Scientist: The target is a DinB-like domain-containing protein from Flavobacteriaceae.

Target sequence: MKINELKKSDYPEYYQQYTSLLPDLELMELLQSQKETMVSLFNSTEDLDLHFTYAEGKWTIAEVLQHMLDTERIFQYRALCISRKDLASLPGFDQDKYVSVSKGNERSLSGFIDEYKAVRDSTIFMFKSFSEEMMKSVGLSNGQDLSTAAAGFIIAGHEKHHLKLFNLKYKL

Starting binder: MTPEEYEALRKRALQALRDYLEDNDSRSNTPEAKALQEAVDAFGALARGEDPDAAIAFRRQHGYPV

A model of the two together, with the target as the first chain:
């Protein structure tokens, strides 16, 4: 499935800030190629300071990585439930609280990379298992419509957004 | 105001929210982000002839997008 196959009803307008960053490619191609980009970026960055922040009050690189991992897991859960036609309204999460209690600043870069690979592989295998019907299934997240497929593209788009910030704000 | 004018205000609030998130690591649980999201909800409700206070109450009950 490509992003141009999503309808406006597949996700809240809020997420257009992420989906608008994506080229019109297959979801599985985006997930795999962006995995390679992320891993290459952090493996090739010599003397990376995980505690760097670009301004007072902003997250460190480690905190952004933790946030990205947490967000991908949350959207995996949403995709799983929606693919199973679960009708419950799935909750949101408090990003700032999650980052603050995670102790991401105590983590190593190699630990982040290993977890990122595992989480992304889990995402890829889960979406590979979905039928076309499952991919089109629509459920509720934060009281608003969200499709299984849209959850996948939001994972990719949210990562594109942070890759853009890593480059422009964190100078990676 | 007409429904079209309310829709224009909703789009302005949405753009302001997007700009804030881009400058703030997509941190949507800050007081500023919440206020902007509530403005989007309120103007959207007004554009549809609905109660803006009910739209804000719904947002607070079901959580902010993320």
């Amino acid at each position: 499935m490509k992003i141009n196959e999503l309808k406006k009803s597949d996700y809240p307008e809020y997420y257009q800030q992420y989906t608008s960053l994506l080229p019109d490619l297959e979801l599985m191609e985006l997930l795999q190629s962006q995995k390679e980009t992320m891993v290459s970026l952090f493996n090739s960055t010599e003397d990376l300071d995980l505690h760097f922040t670009y301004a007072e009050g902003k997250w460190t690189i480690a905190e952004v990585l933790q946030h990205m991992l947490d967000t991908e897991r949350i959207f995996q859960y949403r995709a799983l439930c929606i693919s199973r036609k679960d009708l419950a309204s799935l909750p949101g999460f408090d990003q700032d609280k999650y980052v603050s209690v995670s102790k991401g600043n105590e983590r190593s870069l190699s630990g982040f990379i290993d977890e990122y690979k595992a989480v992304r592989d889990s995402t890829i295998f889960m979406f590979k298992s979905f039928s076309e019907e499952m991919m089109k299934s629509v459920g509720l997240s934060n009281g608003q419509d969200l499709s299984t497929a849209a959850a996948g593209f939001i994972i990719a788009g949210h990562e594109k957004h942070h890759l853009k910030l890593f480059n422009l704000k964190y100078k990676l | 105001m007409t429904p079209e004018e309310y829709e224009a205000l909703r789009k302005r609030a949405l753009q302001a929210l997007r700009d804030y998130l881009e400058d703030n690591d997509s941190r949507s649980n800050t007081p500023e982000a919440k206020a902007l999201q509530e403005a989007v909800d309120a103007f959207g409700a007004l554009a549809r002839g609905e109660d803006p206070d009910a739209a804000i109450a719904f947002r607070r009950q079901h959580g902010y997008p993320v």

All structures and binding outcomes here come from computation rather than measurement.

The first step changes the binder's arginine 10 to histidine, aspartate 25 to isoleucine and serine 26 to histidine. What happens?

Colleague: Predicted binding is far weaker, so the start remains the working design. Originally, Arg10 forms a salt bridge with target Glu13, while loop residues Asp25 and Ser26 hydrogen-bond to target Tyr54 and Tyr170, and Tyr18 and His161, respectively. The variant has no reliable placement, and no mutation can be singled out.

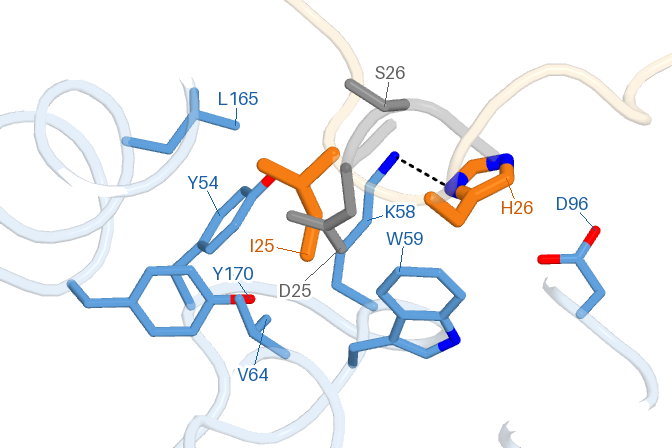
Aspartate 25 to isoleucine and serine 26 to histidine near target Tyr54, Trp59 and Tyr170, with old side chains gray, new ones orange and target residues blue. In every panel, a dashed line is a polar contact in that particular model; only those that persist from model to model count as bonds in the text.

Scientist: What about glutamate 22 to phenylalanine, in the first helix?

Colleague: Predicted binding is stronger, making this the working design. A salt bridge to target Lys164 gives way to packing against Lys164, Leu165, Leu168 and Lys169. The leucines and the lysines' hydrocarbon stems probably suit an aromatic ring.

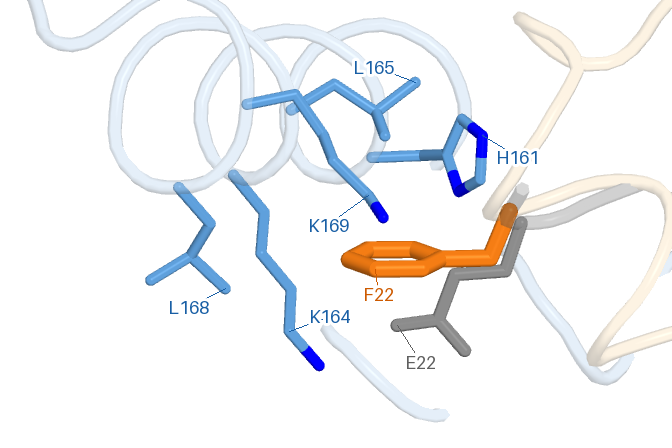
Glutamate 22 to phenylalanine beside target Lys164, Leu165, Leu168 and Lys169.

Scientist: Next, arginine 18 to tyrosine, phenylalanine 22 to glutamate and serine 28 to proline?

Colleague: Predicted binding is sharply reduced, with no dependable pose. The ring at 22 is gone, and proline lacks the hydroxyl and backbone NH that serine can offer target Gln95. Either might contribute.

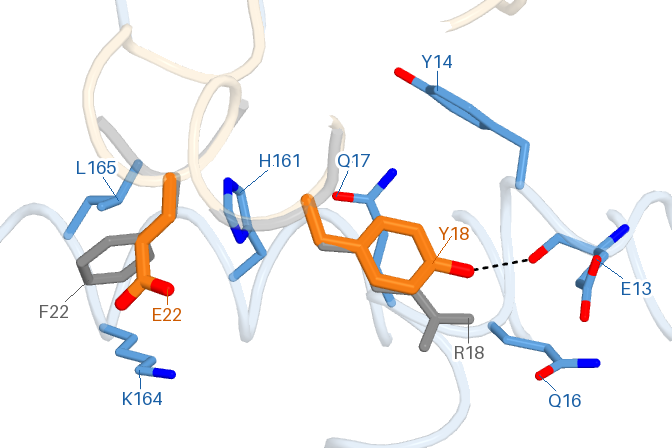
Phenylalanine 22 to glutamate and arginine 18 to tyrosine, with target Gln17, Lys164 and Leu165.

Scientist: And aspartate 25 to tryptophan alone?

Colleague: Much weaker predicted binding, again without a trustworthy pose. Asp25 hydrogen-bonds to target Tyr170 and the Trp59 backbone, and a bulky indole probably cannot reproduce that polar fit.

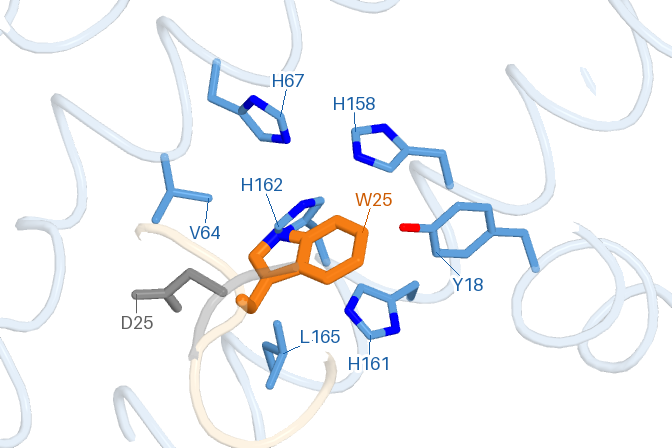
Aspartate 25 to tryptophan, overlaid on the earlier design's pose, near target His161, His162 and Leu165.

Scientist: How about arginine 18 to tyrosine, leucine 21 to asparagine and serine 28 to alanine?

Colleague: Predicted binding improves, and all three enter the working design. Where arginine rested against target Gln17, tyrosine also reaches Tyr14 and hydrogen-bonds to the Glu13 backbone. Asn21 adds hydrogen bonds to target Tyr14 and Gln17, while Ala28 keeps a backbone bond to Gln95. The credit cannot be divided.

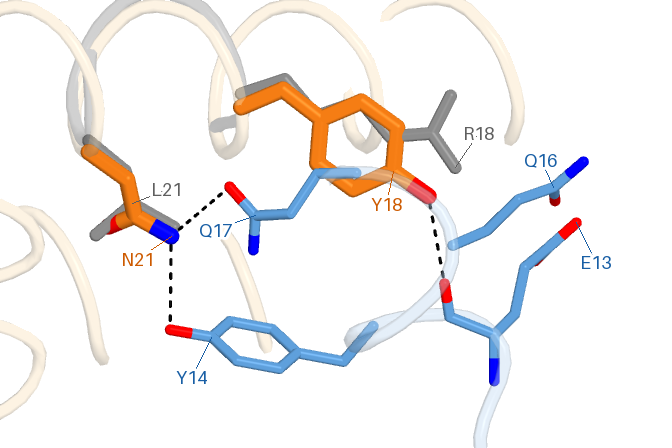
Arginine 18 to tyrosine and leucine 21 to asparagine beside target Glu13, Tyr14 and Gln17.

Scientist: Then phenylalanine 22 to threonine, arginine 27 to glutamate and proline 65 to histidine?

Colleague: Predicted binding is far weaker. Glu27 finds hydrogen bonds to target Tyr18 and several histidines, and His65 to Gln144. But Thr22 only grazes the ring's patch, Arg27's contacts with target Gly57, Trp59 and Asp96 disappear, and binder Asp23 loses its bonds. Those losses may outweigh the gains.

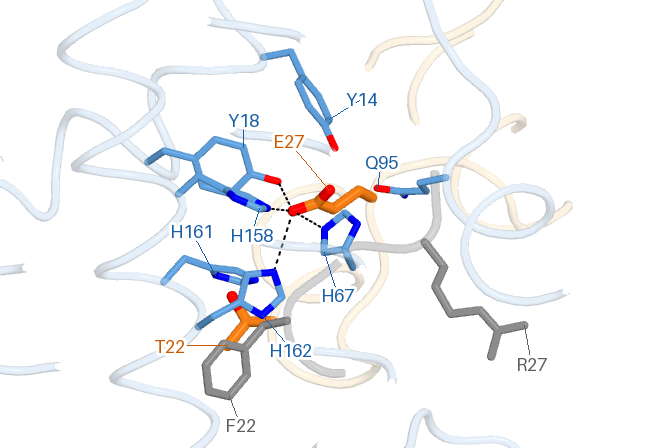
Arginine 27 to glutamate and phenylalanine 22 to threonine, with target Tyr18, His67, His158 and His162.

Scientist: What does leucine 14 to tyrosine do?

Colleague: It greatly reduces predicted binding. The tyrosine keeps leucine's contact with target Glu13 and adds hydrogen bonds to the Glu13 and Gln17 backbones. However, binder Tyr18 loses its hold on target Glu13 and Tyr14, suggesting that the new ring displaces its neighbour.

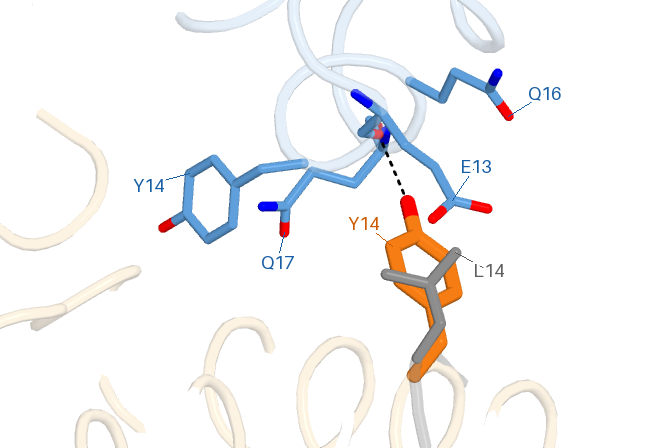
Leucine 14 to tyrosine near target Glu13 and Gln17.

Scientist: And aspartate 25 to leucine?

Colleague: Predicted binding is weaker. Leucine lies against target Trp59 and Leu165 but cannot make aspartate's hydrogen bonds, and binder Ala28 and Asn29 lose theirs to target Gln95. Similar size seems insufficient without the polar group.

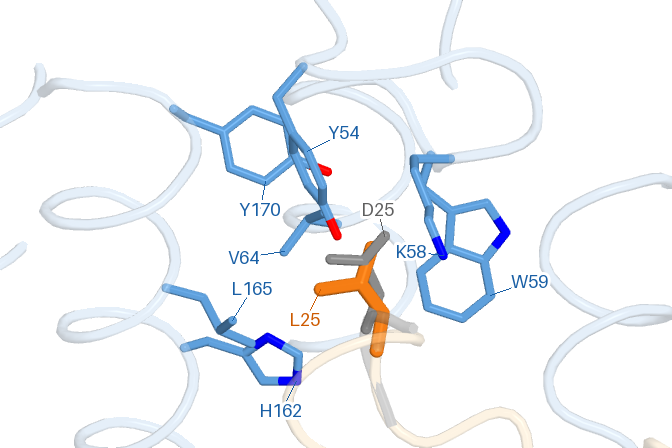
Aspartate 25 to leucine among target Trp59, Leu165 and Tyr170.

Scientist: What comes of serine 26 to glycine with valine 66 to leucine?

Colleague: Stronger predicted binding, so both join the working design. Gly26 gives up serine's hydrogen bonds. At the C-terminus, Leu66 keeps a backbone bond to target Arg78 and extends its packing from Gln95 to Tyr15, Phe75 and Phe93. Filling that aromatic pocket may help, though neither mutation is tested alone.

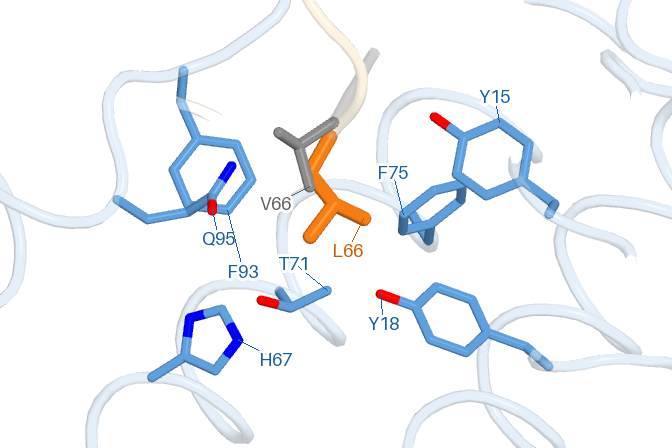
Valine 66 to leucine among target Tyr15, Phe75, Phe93 and Gln95.

Scientist: Now arginine 10 to glutamate, aspartate 25 to glycine and phenylalanine 58 to leucine?

Colleague: Predicted binding is reduced. Glu10 puts like charge near target Glu13, Gly25 forfeits aspartate's hydrogen bonds, and Leu58, in the third helix, loses the contact with target Gly143. The earlier results make Gly25 a plausible contributor.

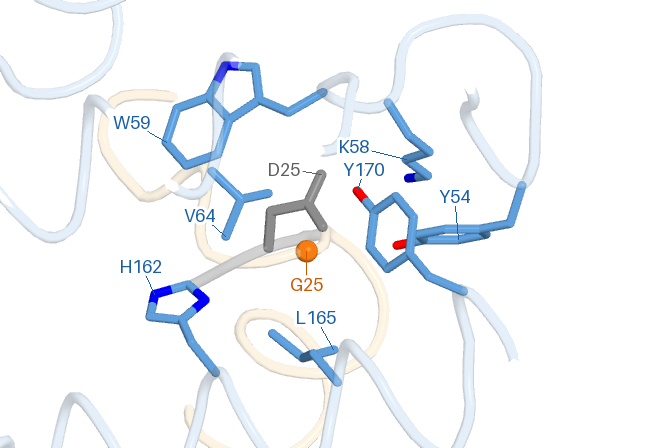
Aspartate 25 to glycine near target Tyr54, Trp59 and Tyr170.

Scientist: Tyrosine 18 to leucine with glycine 63 to asparagine?

Colleague: Predicted binding falls steeply. Leu18 retains only target Gln17, losing Tyr14 and the Glu13 hydrogen bond. Asn63 makes no lasting contact, though replacing a loop glycine could strain the backbone.

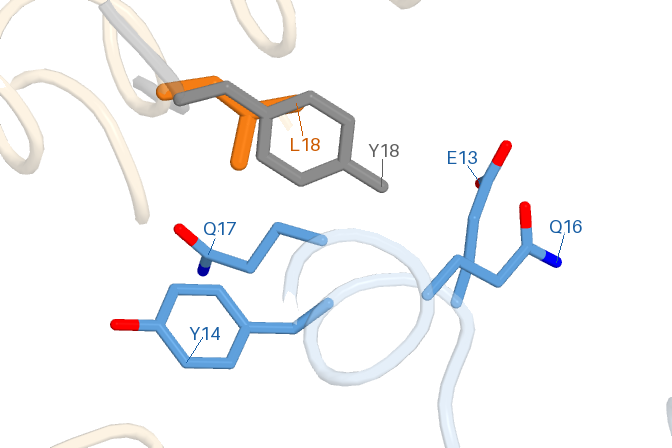
Tyrosine 18 to leucine beside target Glu13, Tyr14 and Gln17.

Scientist: How do alanine 28 to valine and glutamine 37 to aspartate fare?

Colleague: Predicted binding is weaker. Val28 loses the backbone bond to target Gln95, and binder Asn29 also lets go of Gln95, perhaps loosening the loop. Position 37, in the second helix, hardly meets the target either way.

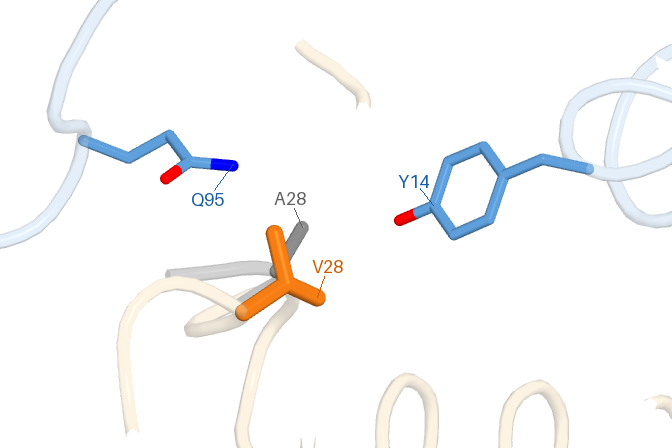
Alanine 28 to valine near target Tyr14 and Gln95.

Scientist: And leucine 17 to methionine, alanine 28 to aspartate and histidine 62 to tyrosine?

Colleague: Predicted binding is greatly reduced. Met17 keeps leucine's contact with target Tyr14, and Asp28 hydrogen-bonds to Tyr14 and Gln95. However, Tyr62 largely loses histidine's packing against target Asn142 and Gly143, and binder Asn29 loses contacts with Asp94 and Gln95. The cause is not isolated.

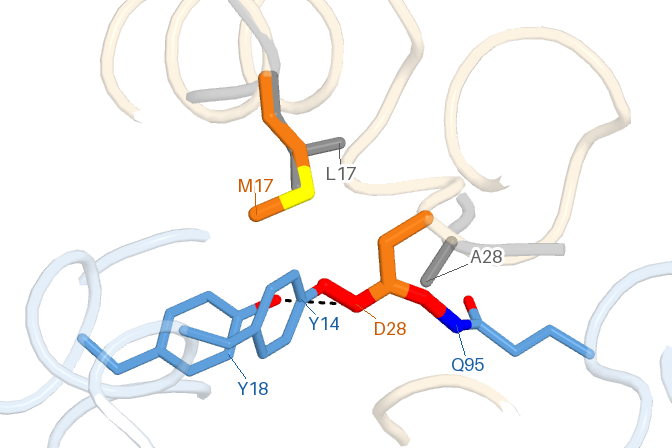
Alanine 28 to aspartate and leucine 17 to methionine, with target Tyr14 and Gln95.

Scientist: What about arginine 10 to glutamate, alanine 28 to isoleucine and leucine 66 to asparagine?

Colleague: Predicted binding is improved, and this becomes the working design. Ile28 rests against target Gln95, its backbone now bonding to Asp96. Asn66 keeps the Arg78 bond, adds side-chain hydrogen bonds to target Tyr15 and Gln95, and bonds through its backbone to Phe93 and Asn142. The pocket apparently welcomes polar groups too. Glu10 again faces target Glu13, so it may be merely tolerated.

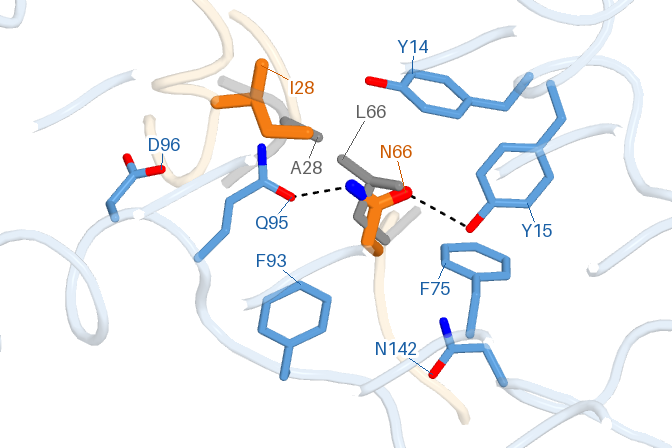
Leucine 66 to asparagine and alanine 28 to isoleucine, with target Tyr15, Phe93, Gln95 and Asp96.

Scientist: Then arginine 27 to asparagine?

Colleague: Weaker predicted binding. Arginine lies against target Trp59 and hydrogen-bonds to the Gly57 backbone. Asparagine only brushes Asp96 and is probably too short to do either job.

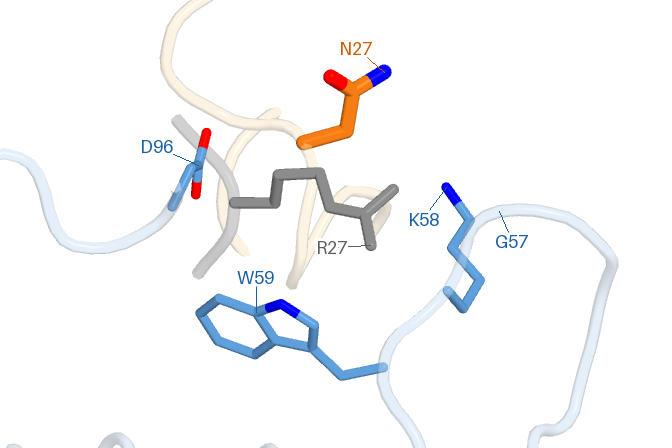
Arginine 27 to asparagine near target Gly57, Trp59 and Asp96.

Scientist: And leucine 17 to tyrosine, aspartate 23 to glutamate and asparagine 29 to isoleucine?

Colleague: Predicted binding is much weaker. Tyr17 still meets target Tyr14, and Glu23 keeps the Lys169 salt bridge but loses a backbone bond to Tyr54. Ile29 abandons asparagine's hydrogen bonds to target Asp94 and Asp96, which may unsettle the loop.

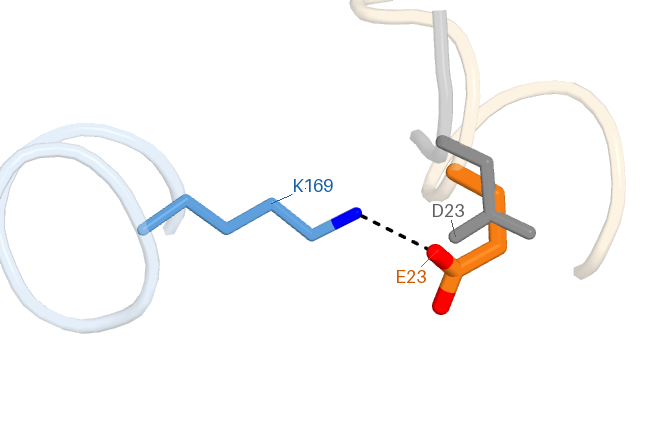
Aspartate 23 to glutamate beside target Lys169.

Scientist: Which design is best overall?

Colleague: The working design from step 14, with a confidently modelled interface and far stronger predicted binding than the start.

Final binder: MTPEEYEALEKRALQALYDYNFDNDGRINTPEAKALQEAVDAFGALARGEDPDAAIAFRRQHGYPN

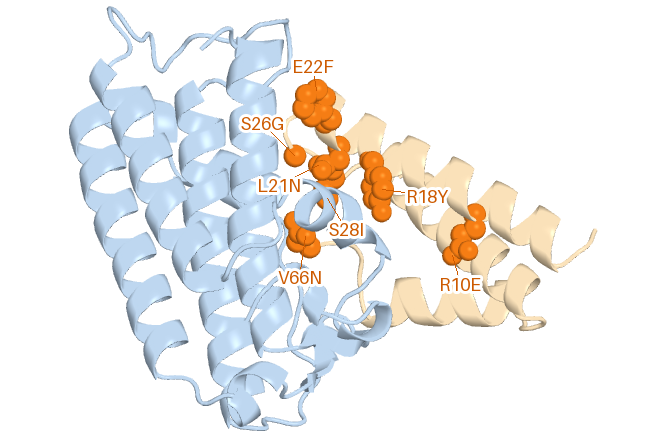
The final complex, with target pale blue, binder pale orange and side chains differing from the start as orange spheres.

Scientist: So what does this target want from a binder?

Colleague: Single mutations give the clearest lessons. The predictions favor an aromatic ring at binder position 22 against target Lys164 and Leu165, aspartate at 25 bonding to Trp59 and Tyr170, long arginine at 27 reaching Gly57 and Trp59, and leucine over tyrosine at 14.

Less certainly, they favor binder Tyr18 and Asn21 along the target's Glu13 to Gln17 stretch, Asp23 by Lys169, and Gly26, Ile28 and Asn29 along Asp94 to Asp96. They also support keeping binder Phe58 and His62 against target Gly143, with Asn66 hydrogen-bonding around Tyr15, Phe93 and Gln95.

They argue against hydrophobic residues or glycine at 25, shorter side chains at 27, and new hydrogen bonds that come at the cost of a neighbour's established contacts.